The binder covers a patch of blasticidin-S deaminase where a helix lies beside two loops, one carrying neighbouring arginines and the other a run of acidic residues. A leucine and a phenylalanine add some nonpolar surface to this charged site.

The target sequence is: MTAPLRLDPTYAAAVAEARRFIAENQRGEWHTVACVVLTASGARFVGMNLDSTLPRASVCAEPVAIGMALAANPDDRVTFVAAVNRRGQVIPPCGPCRELMLDYAPSAEVAVPSDEDFAVRPMAALMPSAYKHDRRKP

The starting binder, an antibody Fv, is: VH: EVQLVQSGAEVKKPGSSVKVSCKASGGTFSRYAISWVRQAPGQGLEWMGVIFPGDGDTNYAQKFQGRVTITADESTSTAYMELSSLRSEDTAVYYCARGDYAPLYFDYWGQGTLVTVSS VL: NFMLTQPHSVSESPGKTVTISCTRSSGSILINPVQWYQQRPGSAPTTVIYEHDYRASGVPDRFSGSIDSSSNSASLTISGLKTEDEADYYCQSQIIRRLIWVFGGGTKLTVL

Computed backbone of the complex, before any changes:
């Protein structure tokens, strides 16, 4: 590494909360992923995925947590998103979730896997050549 | 109350195998991870591997890969650690330890099982 | 993988304060929380501190944990030292992505 990673302690604490949440609530074939969202107002929300018998009907944890945050305060801004699997390992958002996050969390930072556990990346870095729409413009 | 009760001490010859058991009580066995940690006489703690009894997934420390096998039986709430091709340097106290399914730390420890490898 | 380095031994008088260090060789200590375990002779380890600075149930508040992310190290501090605190102390950390757990080499605390 050419420079030390400076991680916001609030992000590390949020990931820890998501890990505790999924450890307590994981249920194979039902709930296997938790997502924590931080907002500009200082709020924190943890959602979990909804697995379905029909995979197409399943809902990722990221939309759930973002939906909770915006339902609580529609004028708030999502600043950090992190998802963890049932082992507590940080996982990247899937393709559909990245599209949703470009719409609803365009300025957020996102936890992604790295060799030493996880790193933080801006949302734009996850979709470098994404389709542009007025709502997504930087 | 959570308890992890291990099988009794064993004396083994070099080249043989040992299988240590760890019976968990107090809680839902399939919701926790079970790790095995050993301690040679006068030495520190050394993590050997983990099992997630709910789905049977395991991971082993590289030092023990190929010699250690960790299994679990949900019906009896018991985890097992088998170490093969024993050498004198495998003489140690073997502990099982429990963590949550997304485990950062070990919250309960078994009493330890002394395994002595000698001719 | 990584190593956790602890001093081999520390000693201090009853009533005083001792600090045991634990330095992580690679990977951020901030995102890979540190735990502390106490082991008295002939006994299994018991958890003292988890997730940097949370005390396990029943652990006196004279035990505290802290981290220093700039030096990538953790510390266990025991104030008001008592003779019953004489034990071996181990730090532990992990890489959750790889399901790997690592212990420090241990520190023997002597209370003189």
């Amino acid at each position: 590494m050419t420079a030390p990673l400076r991680l916001d302690p609030t992000y590390a604490a949020a990931v820890a909360e998501a890990r505790r949440f999924i450890a307590e609530n994981q249920r194979g074939e039902w709930h296997t992923v938790a997502c924590v969202v931080l907002t500009a107002s200082g709020a924190r929300f943890v959602g979990m995925n909804l697995d379905s018998t029909l995979p197409r009907a399943s809902v990722c944890a990221e939309p759930v947590a973002i939906g909770m945050a915006l339902a609580a305060n529609p004028d708030d801004r999502v600043t950090f998103v992190a998802a963890v699997n049932r082992r507590g390992q940080v996982i990247p958002p899937c393709g559909p979730c990245r599209e949703l996050m470009l719409d609803y969390a365009p300025s957020a930072e996102v936890a992604v896997p790295s060799d030493e556990d996880f790193a933080v990346r801006p949302m734009a870095a996850l979709m470098p050549s994404a389709y542009k729409h007025d709502r997504r413009k930087p | 109350e959570v308890q992890l009760v291990q099988s009794g001490a064993e004396v083994k010859k070099p080249g043989s195998s040992v299988k240590v058991s760890c019976k968990a009580s107090g809680g839902t066995f399939s919701r926790y991870a079970i790790s095995w940690v050993r301690q040679a006489p006068g030495q520190g703690l050394e993590w050997m591997g983990v099992i997630f009894p709910g789905d049977g997934d395991t991971n082993y420390a590289q030092k023990f890969q190929g010699r250690v096998t960790i299994t679990a039986d949900e019906s009896t709430s018991t985890a097992y650690m088998e170490l093969s091709s024993l050498r004198s340097e495998d003489t140690a106290v073997y502990y099982c330890a429990r963590g949550d399914y997304a485990p950062l730390y070990f919250d309960y420890w078994g009493q330890g099982t002394l395994v002595t490898v000698s001719s | 993988n990584f190593m956790l380095t602890q001093p081999h031994s520390v000693s201090e008088s009853p009533g005083k304060t001792v600090t045991i260090s634990c330095t992580r060789s690679s990977g951020s200590i901030l995102i890979n929380p540190v735990q502390w375990y106490q082991q008295r002779p002939g006994s299994a380890p018991t958890t003292v501190i988890y997730e940097h600075d949370y005390r396990a149930s029943g652990v006196p508040d004279r035990f505290s944990g802290s981290i220093d992310s700039s030096s990538n190290s953790a510390s266990l501090t025991i104030s008001g030292l008592k003779t019953e605190d004489e034990a071996d102390y181990y730090c532990q950390s992990q890489i959750i992505r790889r399901l790997i757990w690592v212990f420090g080499g241990g520190t023997k605390l002597t209370v003189l």

Binder residues are marked VH or VL and numbered sequentially along each chain; unmarked residues belong to the target. All structures and outcomes here come from computed predictions, not from measurements.

## Trial 1: Bulk and charge

What happens on changing VH alanine 102 to glutamine, VL glycine 27 to tyrosine, VL isoleucine 96 to tryptophan and VL arginine 98 to aspartate? The predicted effect is strongly negative, so the start remains the working design.

VL Arg98 originally pairs with Asp115, which an aspartate could repel. Tryptophan may also crowd the place VL Ile96 occupies against Arg19, Gly88 and Gln89. The variant cannot be placed reliably, so both explanations are inferences.

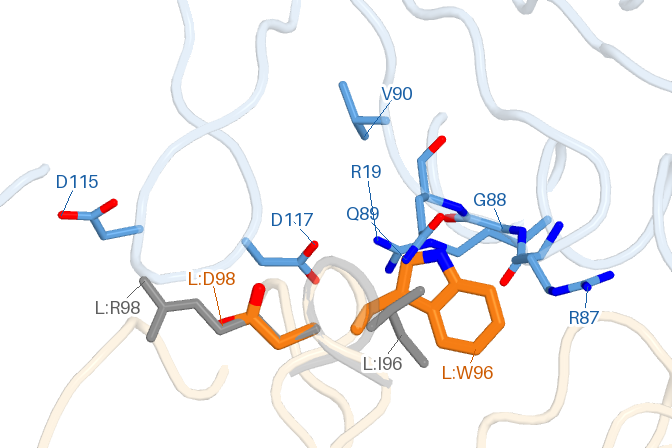
VL isoleucine 96 to tryptophan and arginine 98 to aspartate are overlaid on the earlier pose, with old side chains gray, new ones orange, and target residues including Arg19 and Asp115 blue. Throughout, dashed lines are the polar contacts of just the one model drawn; only those that persist from model to model count as bonds in the text.

## Trial 2: Polar residues and isomers

How does the design fare with VH phenylalanine 52 to asparagine, VH aspartate 100 to threonine, VL leucine 30 to isoleucine and VL leucine 99 to isoleucine? Together they are predicted to impair binding severely.

In the working design, VH Phe52 and VL Leu99 rest against Arg87, VH Asp100 against Ala23, and VL Leu30 against Leu7. Losing the aromatic ring is a plausible cause, but no dependable complex emerges to show it.

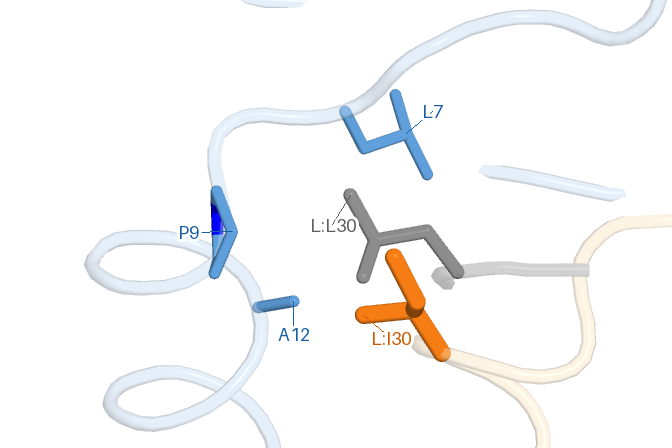
VL leucine 30 to isoleucine appears beside Leu7, Pro9 and Ala12.

## Trial 3: An acid in CDR-L2

What does VL glutamate 51 to tyrosine do alone? It is predicted to be highly damaging.

The glutamate forms a salt bridge with Arg20 on the helix. Tyrosine removes the charge and adds a bulky ring. Either might matter, since the variant's position on the target is unresolved.

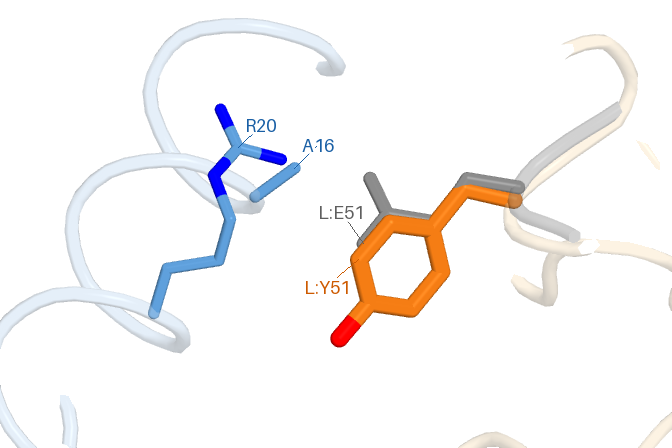
VL glutamate 51 to tyrosine is laid onto the earlier pose near Ala16 and Arg20.

## Trial 4: Side-chain size in CDR-L1

What follows from VH alanine 102 to serine, VL leucine 30 to glycine, VL isoleucine 31 to valine and VL asparagine 32 to serine? The predicted effect is large and negative.

VL Leu30 and VL Ile31 cover Leu7, with the latter also reaching Asp117 and Phe118, while VH Ala102 touches Arg87. Smaller residues may leave the nonpolar patch poorly covered, though the new contacts are unknown.

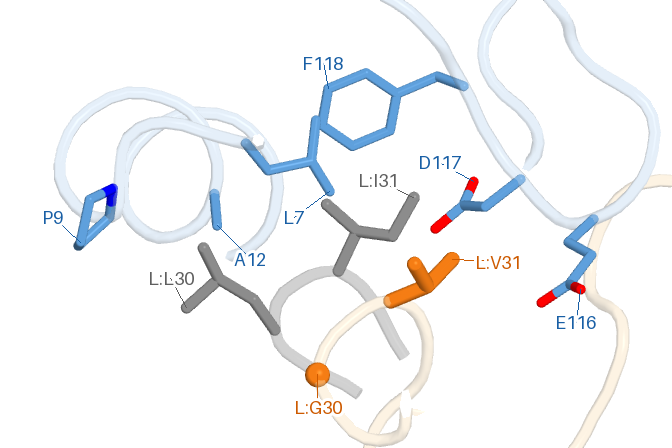
VL isoleucine 31 to valine and leucine 30 to glycine are shown with Leu7, Asp117 and Phe118.

## Trial 5: Across the VL loops

How do VL glycine 27 to asparagine, glutamate 51 to aspartate, isoleucine 96 to leucine and leucine 99 to tyrosine combine? They are predicted to impair binding greatly.

No trustworthy arrangement results. Aspartate keeps the charge but has less reach toward Arg20, and leucine presents different branching to Arg19. The other mutations could disturb the VL Gly27 backbone hydrogen bond to Glu116 or crowd Arg87.

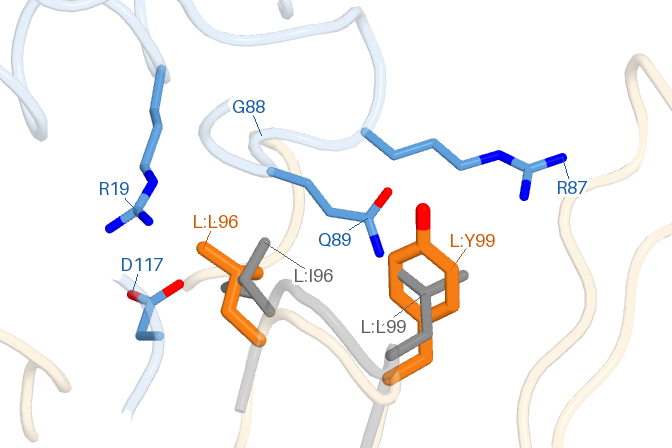
VL isoleucine 96 to leucine and leucine 99 to tyrosine appear with Arg19, Arg87 and Gln89.

## Trial 6: Proline in CDR-H2

What about VH phenylalanine 52 to proline? This mutation is predicted to be very damaging.

The phenyl ring offers Arg87 a broad face, a favourable partner for arginine. Proline lacks that face and constrains the backbone, and either could explain why the model finds no convincing fit.

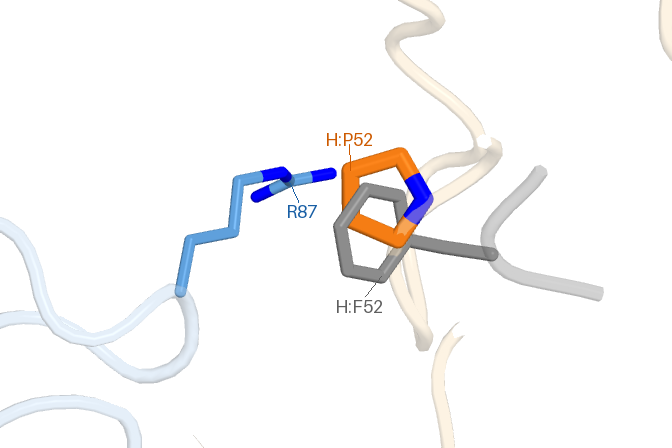
VH phenylalanine 52 to proline is drawn beside Arg87.

## Trial 7: Rings and charge

What comes of VH phenylalanine 52 to isoleucine with VL leucine 30 to phenylalanine, VL isoleucine 95 to threonine and VL arginine 97 to glutamate? The predicted effect is sharply negative.

VL Arg97 normally lies along Ser114 and Asp117 and pairs with Asp115. Glutamate would bring negative charge to this acidic loop just as Arg87 loses its aromatic partner. With the complex uncertain, neither cause can be singled out.

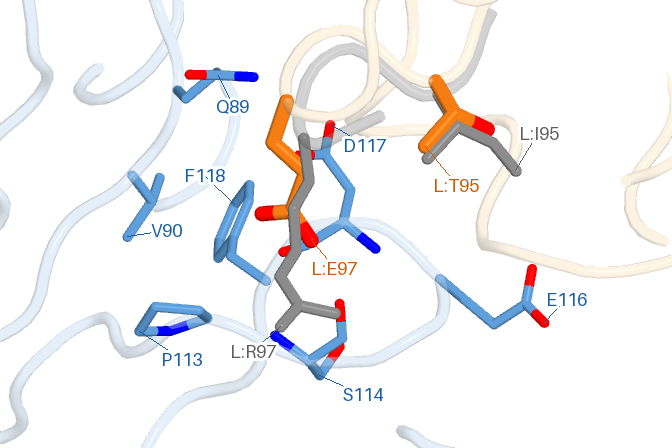
VL arginine 97 to glutamate and isoleucine 95 to threonine are overlaid on the earlier pose near Gln89, Ser114 and Asp117.

## Trial 8: VH loops and CDR-L3

What results from VH glycine 54 to phenylalanine, VH proline 103 to leucine, VL isoleucine 96 to glutamine and VL arginine 97 to threonine? The set is predicted to improve binding, and all four enter the working design.

Neither VH position had a steady contact. Now VH Phe54 meets Arg86, and VH Leu103 lies against Arg19, Arg20 and Ala23. VL Gln96 adds hydrogen bonds to the Arg87 backbone and to Asp117. VL Thr97 gives up the Asp115 salt bridge but touches Pro113 and bonds further with Asp117.

VL Arg98 also trades its Asp115 salt bridge for a bond to that residue's backbone. New packing and hydrogen bonding may outweigh the losses, but the credit belongs to the group.

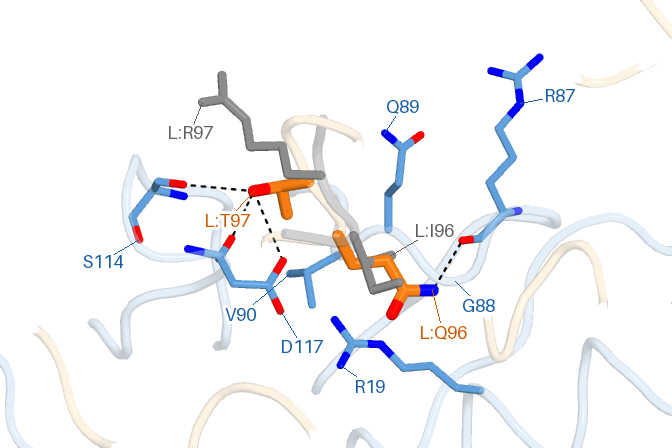
VL arginine 97 to threonine and isoleucine 96 to glutamine are shown among Arg19, Arg87, Gln89 and Asp117.

## Trial 9: Smaller side chains

How does this design respond to VH tyrosine 101 to glutamine, VH alanine 102 to glycine, VL isoleucine 31 to valine and VL threonine 97 to serine? The combination is predicted to impair binding and is set aside.

VH Gln101 touches Ala23 and Glu24, whereas the tyrosine met Arg86. VH Gly102 loses the alanine's contact with Ala23, and VH Leu103 leaves Arg20 and Ala23. VL Ser97 remains well hydrogen bonded but misses Pro113. Thinner packing is a likely explanation.

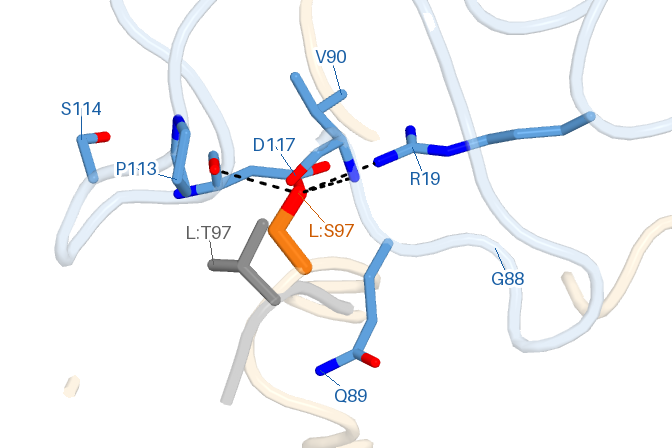
VL threonine 97 to serine appears with Arg19, Pro113 and Asp117.

## Trial 10: Lysine and branched residues

What is the effect of VH aspartate 100 to leucine, VL glycine 27 to lysine, VL leucine 30 to isoleucine and VL leucine 99 to isoleucine? They are predicted to be tolerated, with no clear gain, so the working design stays.

The isoleucines preserve contacts with Pro9 and Gln89, and VH Leu100 only grazes Ala23, as the aspartate does. VL Lys27 settles against Glu116. Tolerance of both isoleucines here adds suspicion to the VH mutations of trial 2.

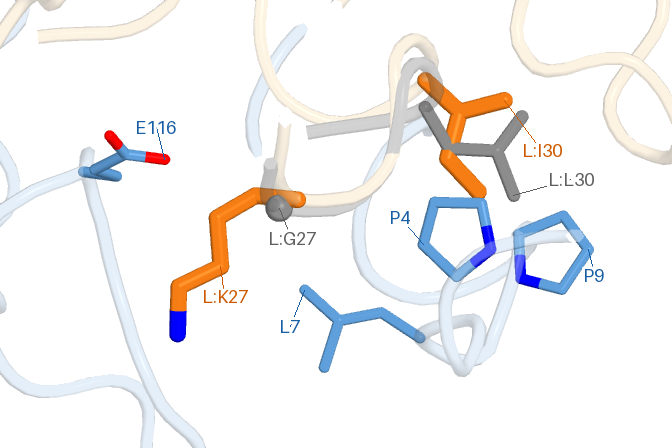
VL leucine 30 to isoleucine and glycine 27 to lysine are drawn with Leu7, Pro9 and Glu116.

## Trial 11: Acid to amide

What does VL aspartate 53 to asparagine do? Its predicted effect is neutral, and it is not kept.

Neither residue holds a lasting contact with the target, which probably explains why removing this CDR-L2 charge matters little.

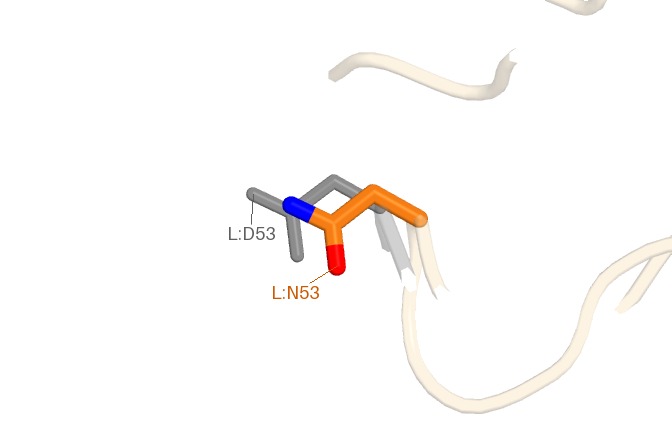
VL aspartate 53 to asparagine is shown with no target residue near enough to draw.

## Trial 12: Ring to amide

And next door, VL tyrosine 54 to glutamine? This is predicted to be advantageous and joins the working design.

The tyrosine only brushes Arg20, and glutamine has no steady partner. Elsewhere, VL Thr97 gains a hydrogen bond to the Val90 backbone, while VH Leu103 leaves Ala23 and VL Glu51 loses its Arg20 salt bridge. These contacts do not readily explain the gain.

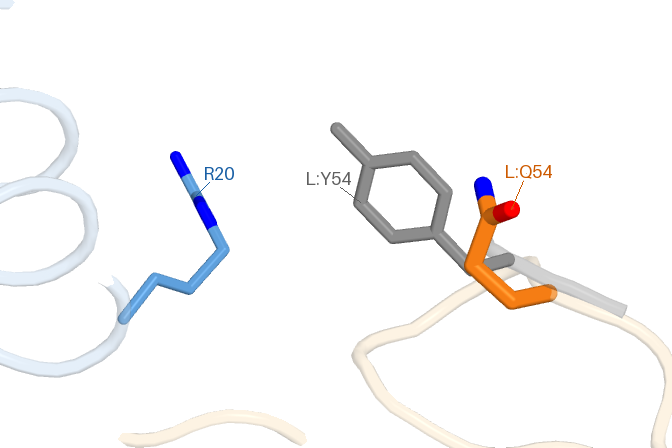
VL tyrosine 54 to glutamine appears near Arg20.

## Trial 13: Leucine in CDR-H2

How does VH phenylalanine 52 to leucine compare? It is predicted to impair binding severely, so phenylalanine stays.

Leucine is also hydrophobic, yet the binder no longer docks convincingly. Together with the asparagine, proline and isoleucine variants, this suggests that Arg87 needs a flat aromatic partner here.

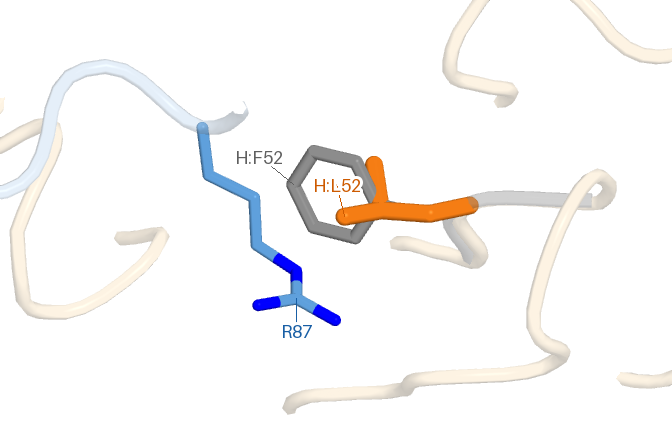
VH phenylalanine 52 to leucine is laid onto the earlier pose beside Arg87.

## Trial 14: Revisiting VL position 96

What happens with VL glutamine 96 to isoleucine, the starting residue? The predicted effect is strongly positive, and the mutation is carried forward.

Isoleucine keeps the packing against Arg19 and Gly88 while giving up hydrogen bonds to Arg19, Arg87 and Asp117. The binder shifts: VH Arg31 bonds to the backbones of Glu24 and Gln26, VH Phe54 reaches Gln26, and VH Tyr101 leaves Arg86. A compact, branched side chain may seat the whole Fv better, suggesting that trial 8 gained despite its glutamine.

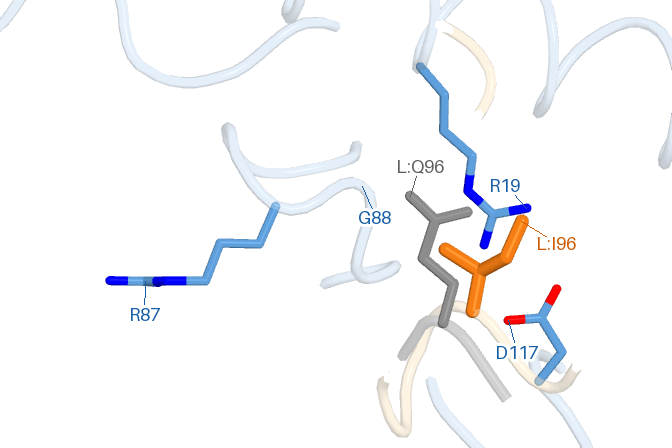
VL glutamine 96 to isoleucine is shown with Arg19, Arg87, Gly88 and Asp117.

## Trial 15: CDR-L1 and CDR-L3

What do VL isoleucine 31 to phenylalanine, asparagine 32 to arginine, threonine 97 to valine and arginine 98 to tyrosine do together? They are predicted to be highly damaging and are dropped.

Valine resembles threonine in shape but lacks the hydroxyl available to Arg19 and Asp117. Phenylalanine may overfill the space by Leu7, Ala12 and Phe118, and the other mutations could break bonds to the Glu116 and Asp115 backbones. No reliable structure separates these possibilities.

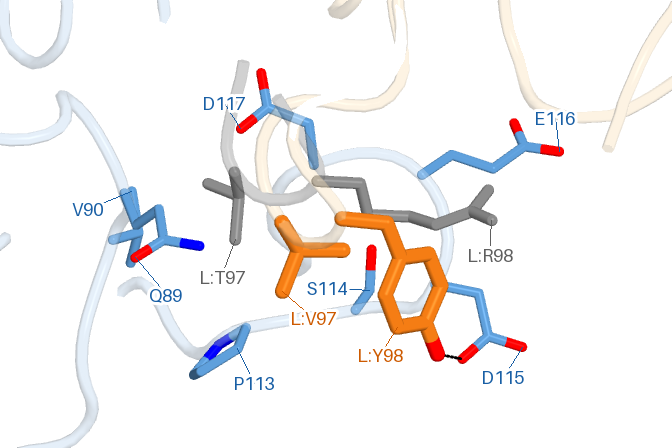
VL threonine 97 to valine and arginine 98 to tyrosine appear with Gln89, Pro113, Asp115 and Asp117.

## What the target asks for

The best design overall comes from trial 14: VH: EVQLVQSGAEVKKPGSSVKVSCKASGGTFSRYAISWVRQAPGQGLEWMGVIFPFDGDTNYAQKFQGRVTITADESTSTAYMELSSLRSEDTAVYYCARGDYALLYFDYWGQGTLVTVSS VL: NFMLTQPHSVSESPGKTVTISCTRSSGSILINPVQWYQQRPGSAPTTVIYEHDQRASGVPDRFSGSIDSSSNSASLTISGLKTEDEADYYCQSQIITRLIWVFGGGTKLTVL

It differs from the start by VH Phe54, VH Leu103, VL Gln54 and VL Thr97. Together these are predicted to improve binding greatly, and the interface is modelled with confidence.

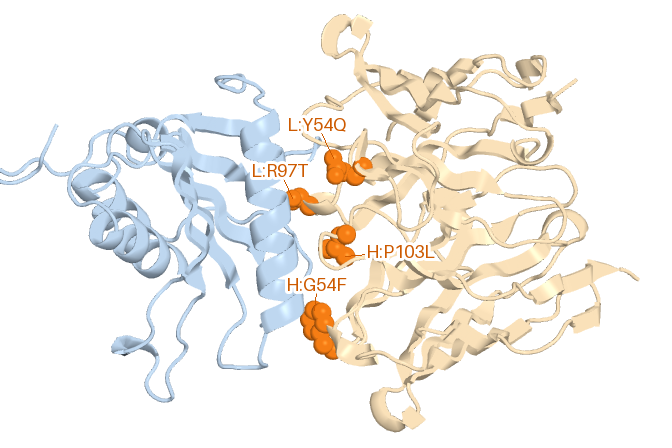
The final complex shows the target in pale blue and the binder in pale orange, with side chains that differ from the start as orange spheres.

At the arginine loop, the predictions favor aromatic faces supported by acids: VH Phe52 against Arg87, VH Asp55 and VH Asp57 pairing with its charge, and VH Phe54 against Arg86. Along the helix, VH Tyr101 and VH Ala102 supply packing while VH Arg31 bonds to the backbone.

In VL, they favor isoleucine at position 96 against Arg19 and Gly88, and a small hydroxyl-bearing residue at 97, with threonine linking Arg19, Gln89 and Asp117. VL Ile31 covers the nonpolar patch, while VL Asn32 and VL Arg98 bond to the acidic loop's backbone.

The clearest things to avoid are nonaromatic replacements for VH Phe52, tyrosine at VL 51 and glutamine at VL 96. Acids at VL 97 or 98 and broad trimming of CDR-L1 also look unfavourable, though those predictions rest on combined mutations.